Scientist: The target is bacterial coenzyme PQQ synthesis protein D (PqqD): MQTTFSEALHSNRNRLIRRTKDAISTELDGETVILNIDTGIYSGLDQVGTTIWNTLAEPATFFNLKERIMADYEVSEQRCSDDLCAFLDELLKNRLITLDDGETA

The starting nanobody is: QVQLQESGGGLVQAGGSLRLSCAASRSIDSFNSMNWYRQPPGMQRELVATITSGGSTNYADSVKGRFTISRDRARNTVYLQMNSLKPEDTGVYYCNAVLAFGNDKLNIKYWGQGTQVTVSS

The predicted pose of the binder on its target:
């Protein structure tokens, strides 16, 4: 059973989201093509997805991603949260991102 | 995971017909649309045909009346029937599936590996 992205955030809202080591990507004309070298599957992302993917060039929290989207796109906070969760859940299922367990120091 | 596998390409004489198939590893109803693209030799990839989850179809002007996109939900397969083929139809044909979020402003696109179609004069 795979934990949904929303369920994972409830356990620790400071969890870092990161690209998997198996994801190779390139950008062309504002769109992104991603290959997971372990699965051999290609995924393409449009403009908004490319913004999210570029933000994940470094690990980021869900809040960081949401702030980035809302800075560049006119969208309500609730709609952004819902759509971002669904999008990230799909990336997780495709093994393009992972969630850290969070760390306390 | 989403995997798309094209088949049915080959060499055909001008005026002939081919049917391409694209088998999906996930229900094709789960996508917002499925599409056929082609890349002619030395040219950019171009959209050929679209079928939406609701069954609406659209075609590039260059193929209207000659090509038909269809689907078999039971087999998770989308087809491209290509009739009256011309040498300019030569290229690699790619199956594509689109999963959309946020009123279509956030999309994930999945691609197959492609199948070669060569139309000889």
């Amino acid at each position: 059973m795979q934990t949904t992205f929303s369920e994972a955030l409830h356990s620790n809202r400071n969890r870092l989201i990161r690209r998997t080591k198996d994801a190779i990507s390139t950008e062309l004309d504002g769109e992104t093509v991603i290959l997971n070298i372990d699965t051999g599957i290609y995924s393409g992302l449009d403009q908004v997805g490319t913004t999210i993917w570029n933000t994940l060039a470094e690990p980021a929290t869900f809040f960081n991603l949401k702030e980035r989207i809302m800075a560049d796109y006119e969208v309500s906070e609730q709609r952004c949260s819902d759509d971002l969760c669904a999008f990230l859940d799909e990336l997780l299922k495709n093994r393009l991102i992972t969630l850290d367990d969070g760390e306390t120091a | 995971q989403v995997q798309l596998q094209e088949s049915g390409g080959g060499l055909v004489q001008a005026g002939g017909s081919l049917r391409l198939s694209c088998a999906a590893s996930r229900s094709i109803d789960s996508f917002n649309s499925m599409n056929w693209y082609r890349q002619p030799p030395g040219m950019q990839r171009e959209l050929v045909a679209t079928i939406t989850s609701g069954g609406s179809t659209n075609y590039a002007d260059s193929v209207k009346g000659r090509f038909t996109i269809s689907r078999d939900r039971a087999r998770n397969t989308v087809y491209l029937q290509m009739n009256s083929l011309k040498p300019e139809d030569t290229g690699v044909y790619y199956c594509n599936a689109v999963l959309a979020f946020g009123n279509d402003k956030l999309n994930i696109k999945y691609w197959g590996q492609g199948t070669q179609v060569t139309v000889s004069s």

How does it sit?

Colleague: Mostly through its CDR3 loop, numbering sequentially along each chain. Binder Phe101, Leu106 and Ile108 pack around target Phe87, Lys109 pairs backbones with the strand at target Gly44, and Tyr110 hydrogen-bonds to a target helix. In CDR1, Arg26 forms a salt bridge with target Glu90. All structures and outcomes here are computed, with each effect judged by comparing predicted interfaces rather than measured.

Scientist: Take the binder replacements p.Phe101Ile and p.Gly102Pro. Phe101 packs on target Ala86 and Phe87, while Gly102 grazes Asp83.

Colleague: Predicted affinity decreases sharply, leaving no reliable pose. Losing the ring or stiffening the loop could be responsible.

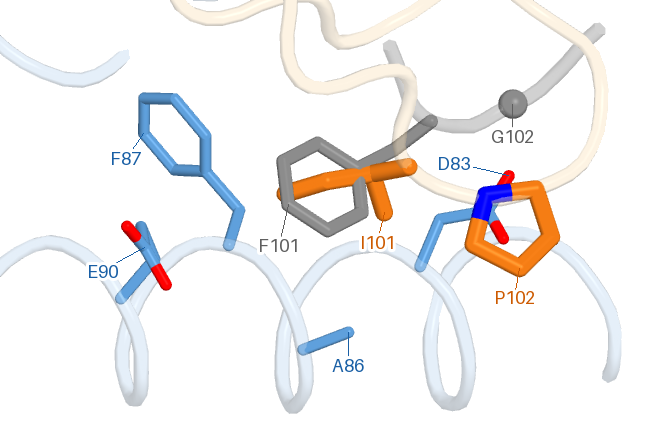
The replacements p.Phe101Ile and p.Gly102Pro near target Ala86 and Phe87, with old side chains gray, new ones orange and target residues blue. In every panel, a dashed line is a polar contact in that particular model; the text follows the consensus of the predictions, so the two can differ.

Scientist: What about p.Lys105Ser, where the lysine only brushes target Val48?

Colleague: Predicted affinity holds about level, so the start remains the running best. Serine skims target Asp46 and Val48, suggesting lysine adds little.

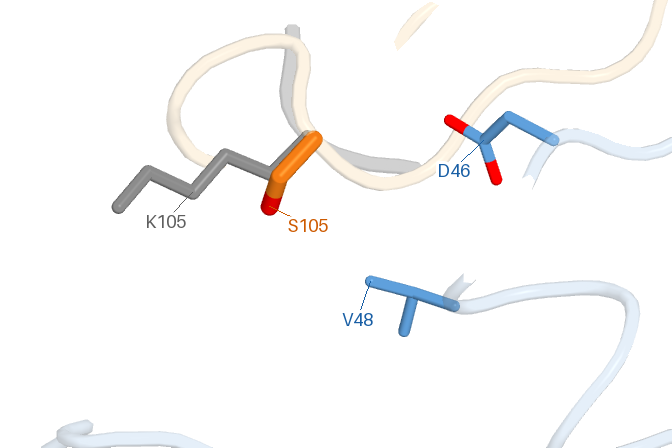
The replacement p.Lys105Ser beside target Asp46 and Val48.

Scientist: Tyr110 hydrogen-bonds to target Glu90 and Asn94 and packs against the latter. What does p.Tyr110Arg do?

Colleague: It brings a large decrease in predicted affinity, with placement uncertain. A flexible positive side chain apparently cannot replace the ring and hydroxyl, even near a glutamate.

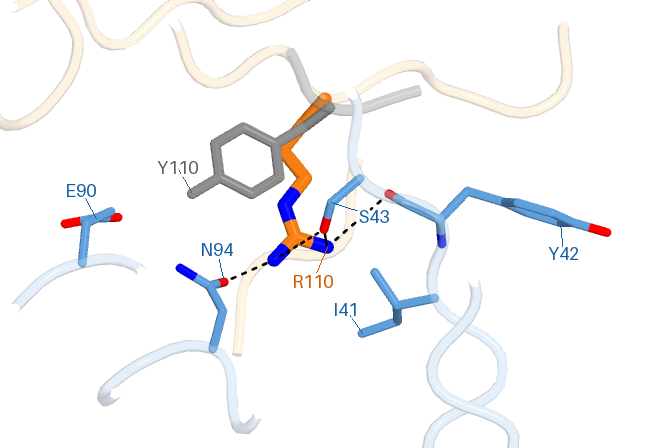
The replacement p.Tyr110Arg near target Glu90 and Asn94.

Scientist: And p.Asn107Ser with p.Ile108Phe? Asn107 hydrogen-bonds to target Asp46, and Ile108 packs on Leu45, Phe87 and Glu90.

Colleague: Predicted affinity barely moves, and neither is kept. Serine still bonds to target Asp46, while phenylalanine additionally reaches Ser43, Leu91, Asn94 and Leu96. The ring fits, though a gain and a loss might be cancelling.

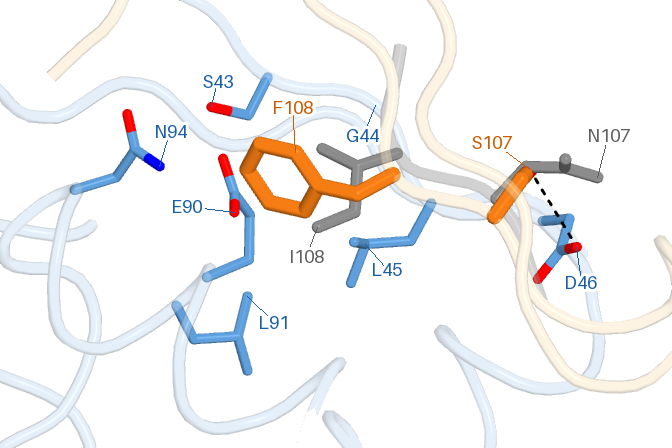
The replacements p.Asn107Ser and p.Ile108Phe near target Leu45, Asp46 and Leu91.

Scientist: Consider p.Leu99Ser with p.Leu106Arg. Leu99 rests on target Glu90, and Leu106 on Val48, Ile52 and Phe87.

Colleague: Predicted affinity decreases steeply, and no dependable pose emerges. Burying a charge among hydrophobic residues is probably costly, though the serine may contribute.

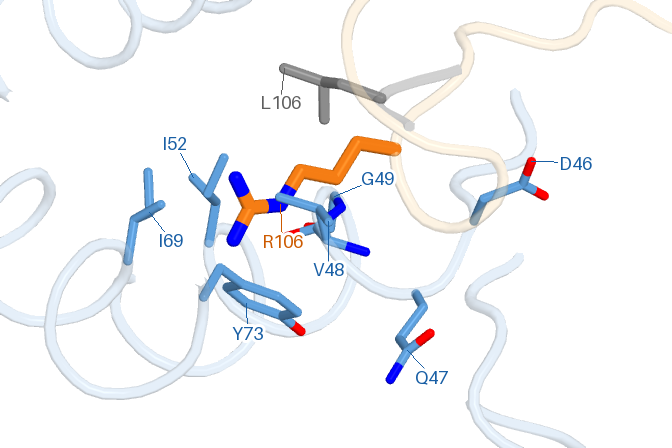
The replacement p.Leu106Arg, overlaid on the earlier pose, near target Val48 and Ile52.

Scientist: How does p.Tyr110Pro fare, at the tyrosine bonded to target Glu90 and Asn94?

Colleague: The decrease in predicted affinity is large, with the pose unresolved. Proline cannot supply those hydrogen bonds and may distort the backbone.

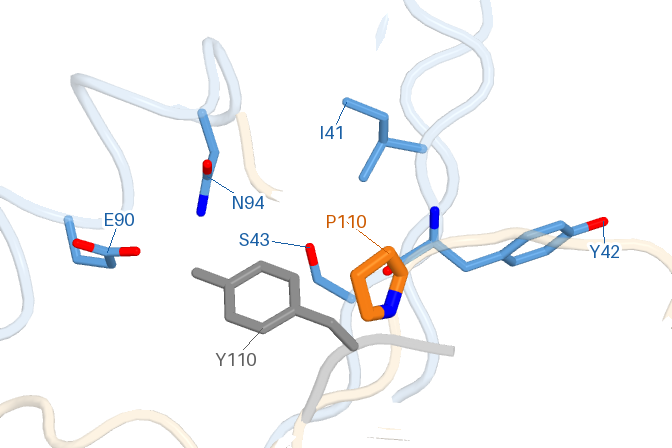
The replacement p.Tyr110Pro, overlaid on the earlier pose, near target Glu90 and Asn94.

Scientist: What about p.Asn107Lys with p.Lys109Leu? Asn107 hydrogen-bonds to target Asp46, while Lys109 forms a salt bridge there and pairs with Gly44.

Colleague: Predicted affinity decreases, and the placement becomes doubtful. Leucine cannot bond to the aspartate, which may matter, but the two effects are inseparable.

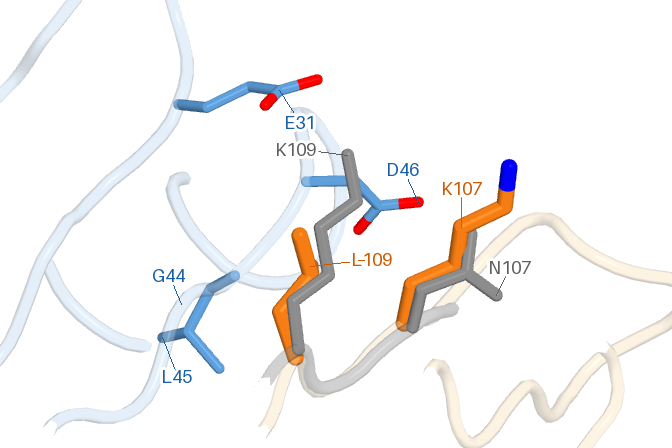
The replacements p.Asn107Lys and p.Lys109Leu near target Gly44 and Asp46.

Scientist: Suppose we combine p.Leu106Val and p.Asn107Asp, changing the leucine in the hydrophobic patch and the asparagine on target Asp46.

Colleague: Predicted affinity decreases greatly, without a credible pose. Valine may be too short, and the new aspartate may repel the target's.

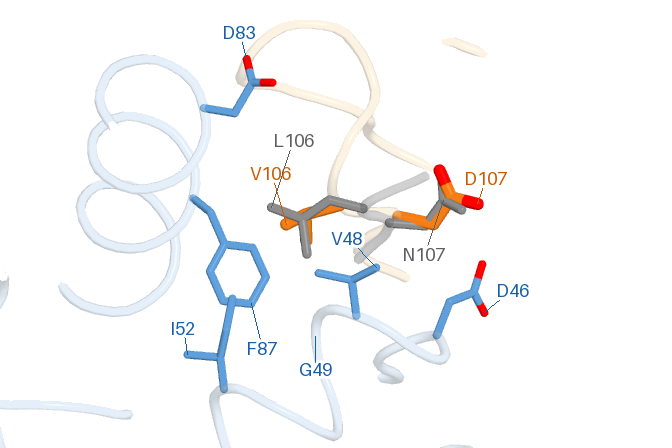
The replacements p.Leu106Val and p.Asn107Asp, overlaid on the earlier pose, near target Asp46, Val48 and Phe87.

Scientist: And p.Asp104Tyr with p.Ile108Phe? Asp104 has no lasting contact, and Ile108 lies against target Leu45, Phe87 and Glu90.

Colleague: Predicted affinity increases, making this design the running best. Tyr104 packs on target Val48, Val75 and Asp83, hydrogen-bonding to the last. Phe108 again extends to Leu91 and Leu96, and binder framework Trp111 gains a backbone bond with target Tyr42. Both rings plausibly cover more hydrophobic surface, but neither is tested alone.

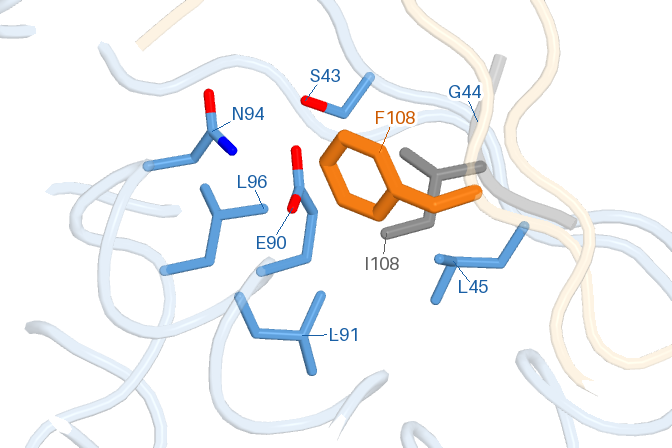
The replacement p.Ile108Phe among target Leu45, Leu91 and Leu96.

Scientist: From there, what do p.Phe108Val and p.Tyr110Leu do? Phe108 fills that leucine-lined pocket, and Tyr110 bonds to target Glu90 and Asn94.

Colleague: They decrease predicted affinity heavily, and the pose is unreliable. Valine probably underfills the pocket, while leucine lacks the hydroxyl.

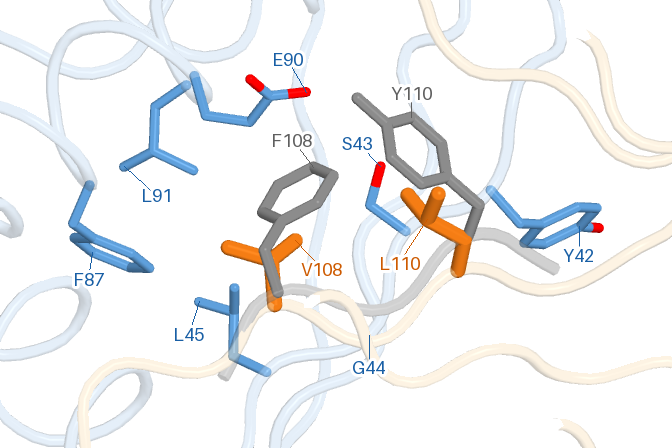
The replacements p.Phe108Val and p.Tyr110Leu near target Leu45, Phe87 and Glu90.

Scientist: Leu106 now packs on target Val48, Asp83 and Phe87. What about p.Leu106Asn?

Colleague: Predicted affinity decreases. Asparagine still touches target Val48 and Phe87 and hydrogen-bonds to the Gly49 backbone, while binder Asn107 gains a backbone bond with Asp46. Those bonds seemingly do not repay the loss of leucine's hydrophobic packing.

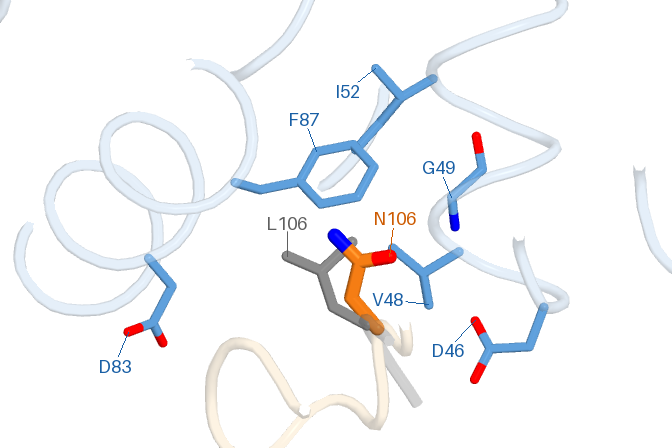
The replacement p.Leu106Asn near target Val48, Gly49 and Phe87.

Scientist: And p.Phe101Val, where the ring lies across target Ala86, Phe87 and Glu90?

Colleague: That alone causes a steep decrease in predicted affinity, with no settled pose. The helix face probably needs a broad side chain.

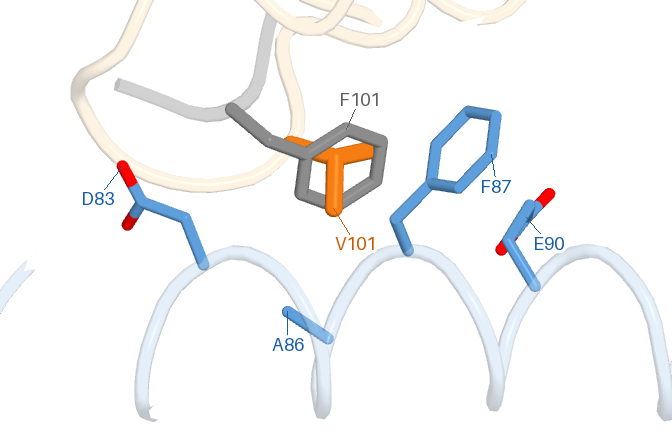
The replacement p.Phe101Val near target Ala86, Phe87 and Glu90.

Scientist: Take p.Lys105Val with p.Phe108Leu. Lys105 shares a backbone bond with target Val48, and Phe108 spans Leu45 to Leu96.

Colleague: Predicted affinity decreases markedly, leaving placement unclear. Leucine may fill the pocket less well, or branched valine may strain the loop.

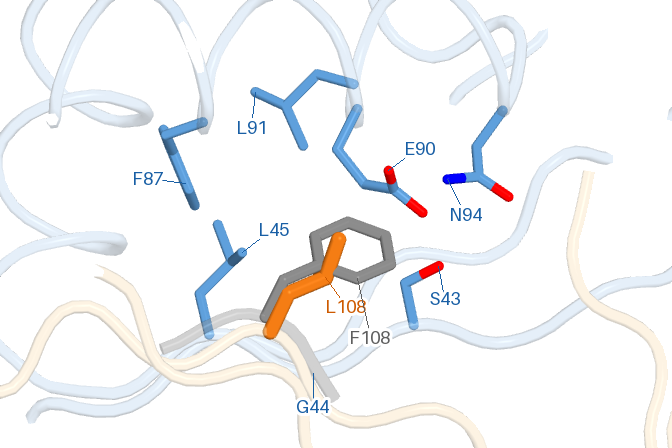
The replacement p.Phe108Leu near target Leu45, Phe87 and Leu91.

Scientist: How about p.Gly102Phe with p.Leu106Tyr? Gly102 grazes target Asp83, and Leu106 packs on Val48, Asp83 and Phe87.

Colleague: Predicted affinity shows a large decrease, and no trustworthy pose results. Either ring could crowd the loop against the target.

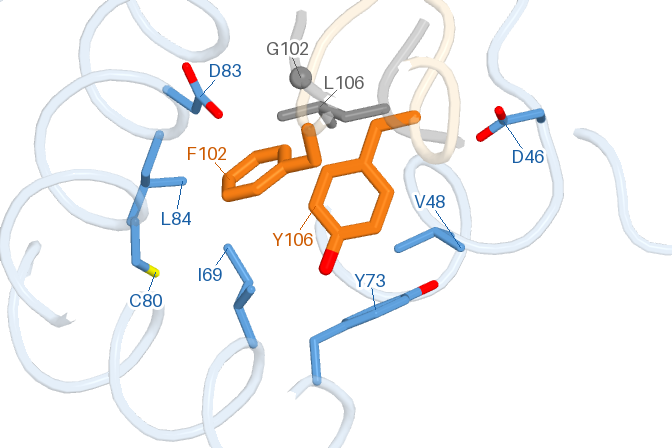
The replacements p.Gly102Phe and p.Leu106Tyr near target Val48 and Asp83.

Scientist: What of p.Asn107Lys with p.Lys109His? Asn107 bonds to target Asp46, while Lys109 pairs with Gly44 and now forms a salt bridge with Glu31.

Colleague: Predicted affinity increases, and both join the running best. Lys107 keeps a backbone bond and packing with target Asp46, His109 keeps the Gly44 pairing, and Tyr110 gains packing on Glu90. The salt bridge goes, but a positive charge beside Asp46 may help. The earlier design containing Lys107 differs in both partner and background, so histidine cannot take sole credit.

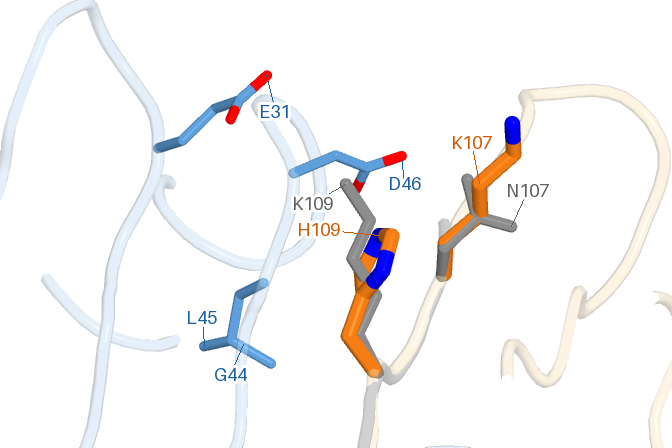
The replacements p.Asn107Lys and p.Lys109His near target Glu31, Gly44 and Asp46.

Scientist: Consider p.Tyr104Phe with p.Leu106Phe. Tyr104 packs on target Val48, Ile69, Val75 and Asp83, and Leu106 on Val48, Ile52 and Phe87.

Colleague: Predicted affinity decreases sharply. Phe106 reaches target Ile69, Asp83 and Leu84, while Phe104 merely brushes Asp46. The larger residue at 106 may displace its neighbor, or the missing hydroxyl may matter.

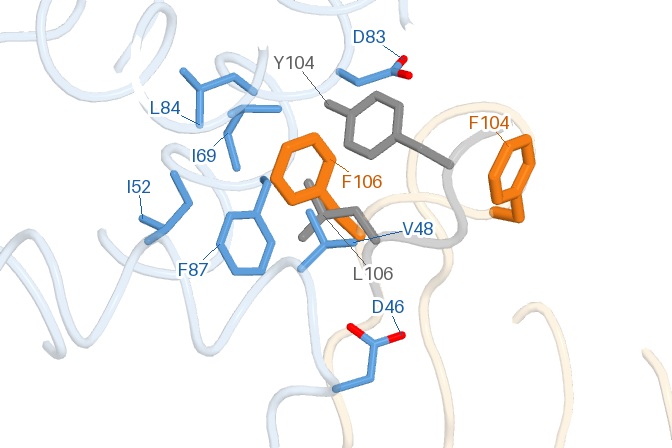
The replacements p.Tyr104Phe and p.Leu106Phe near target Val48, Ile69 and Asp83.

Scientist: And p.Phe101Leu with p.Gly102Ala? Phe101 covers target Ala86, Phe87 and Glu90, with Gly102 just touching Asp83.

Colleague: A large decrease in predicted affinity follows, with the pose in doubt. This fits a need for the ring, though alanine could also hinder the turn.

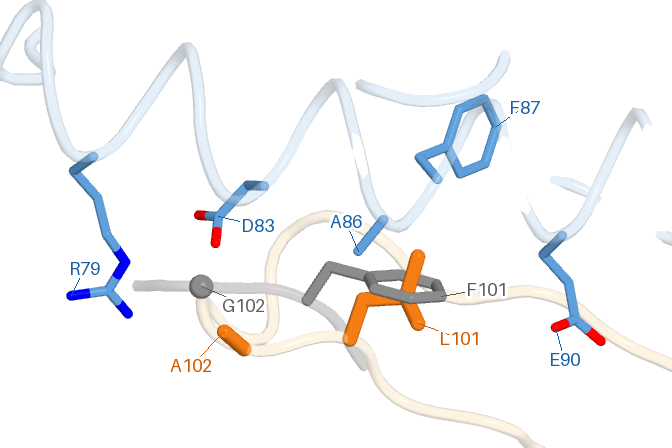
The replacements p.Phe101Leu and p.Gly102Ala near target Asp83, Ala86 and Phe87.

Scientist: Lys105 now only skims target Asp46 and Val48. What does p.Lys105Gly do?

Colleague: It increases predicted affinity and becomes part of the running best. Glycine skims the same residues, so contacts do not explain this. It may permit a backbone shape that lysine and serine adopt less easily.

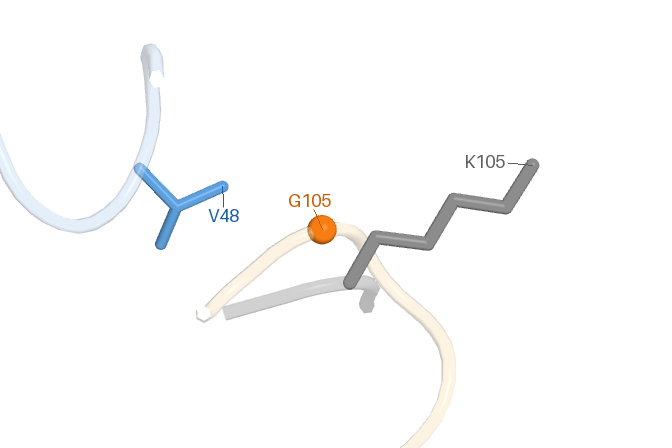
The replacement p.Lys105Gly beside target Val48.

Scientist: Which design is best overall?

Colleague: The one carrying p.Asp104Tyr, p.Lys105Gly, p.Asn107Lys, p.Ile108Phe and p.Lys109His. Its interface is confidently modelled, and its predicted affinity is far above the start's: QVQLQESGGGLVQAGGSLRLSCAASRSIDSFNSMNWYRQPPGMQRELVATITSGGSTNYADSVKGRFTISRDRARNTVYLQMNSLKPEDTGVYYCNAVLAFGNYGLKFHYWGQGTQVTVSS

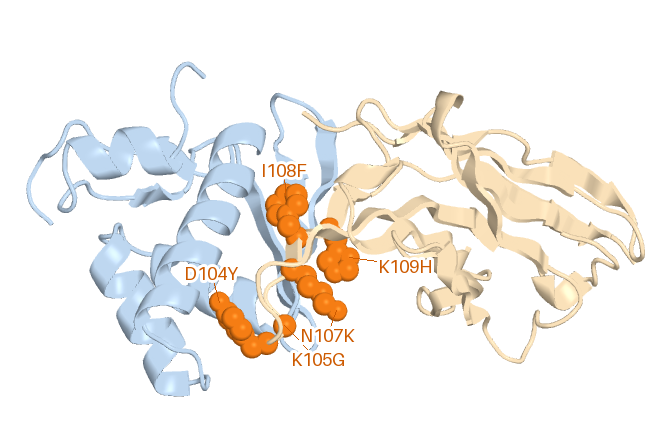
The final complex, with target pale blue, binder pale orange and changed side chains as orange spheres.

Scientist: So what does this target want?

Colleague: The predictions favor hydrophobic packing around target Phe87, edged by hydrogen bonds. That means binder Phe101 on the helix, Leu106 against Val48 and Ile52, and Phe108 among Leu45, Leu91 and Leu96. Tyrosines suit binder positions 104 and 110, where they pack and bond to target Asp83 and to Glu90 and Asn94, respectively.

They also favor binder Lys107 and His109 together beside target Asp46, backbone pairing with Gly44 and Tyr42, and glycine at binder positions 102 and 105. They argue against shrinking Phe101, replacing Tyr110 or making position 106 polar. On weaker evidence from paired replacements, they also disfavor a smaller residue at 108, an acid at 107, added bulk at 102, and a shorter, charged or aromatic residue at 106.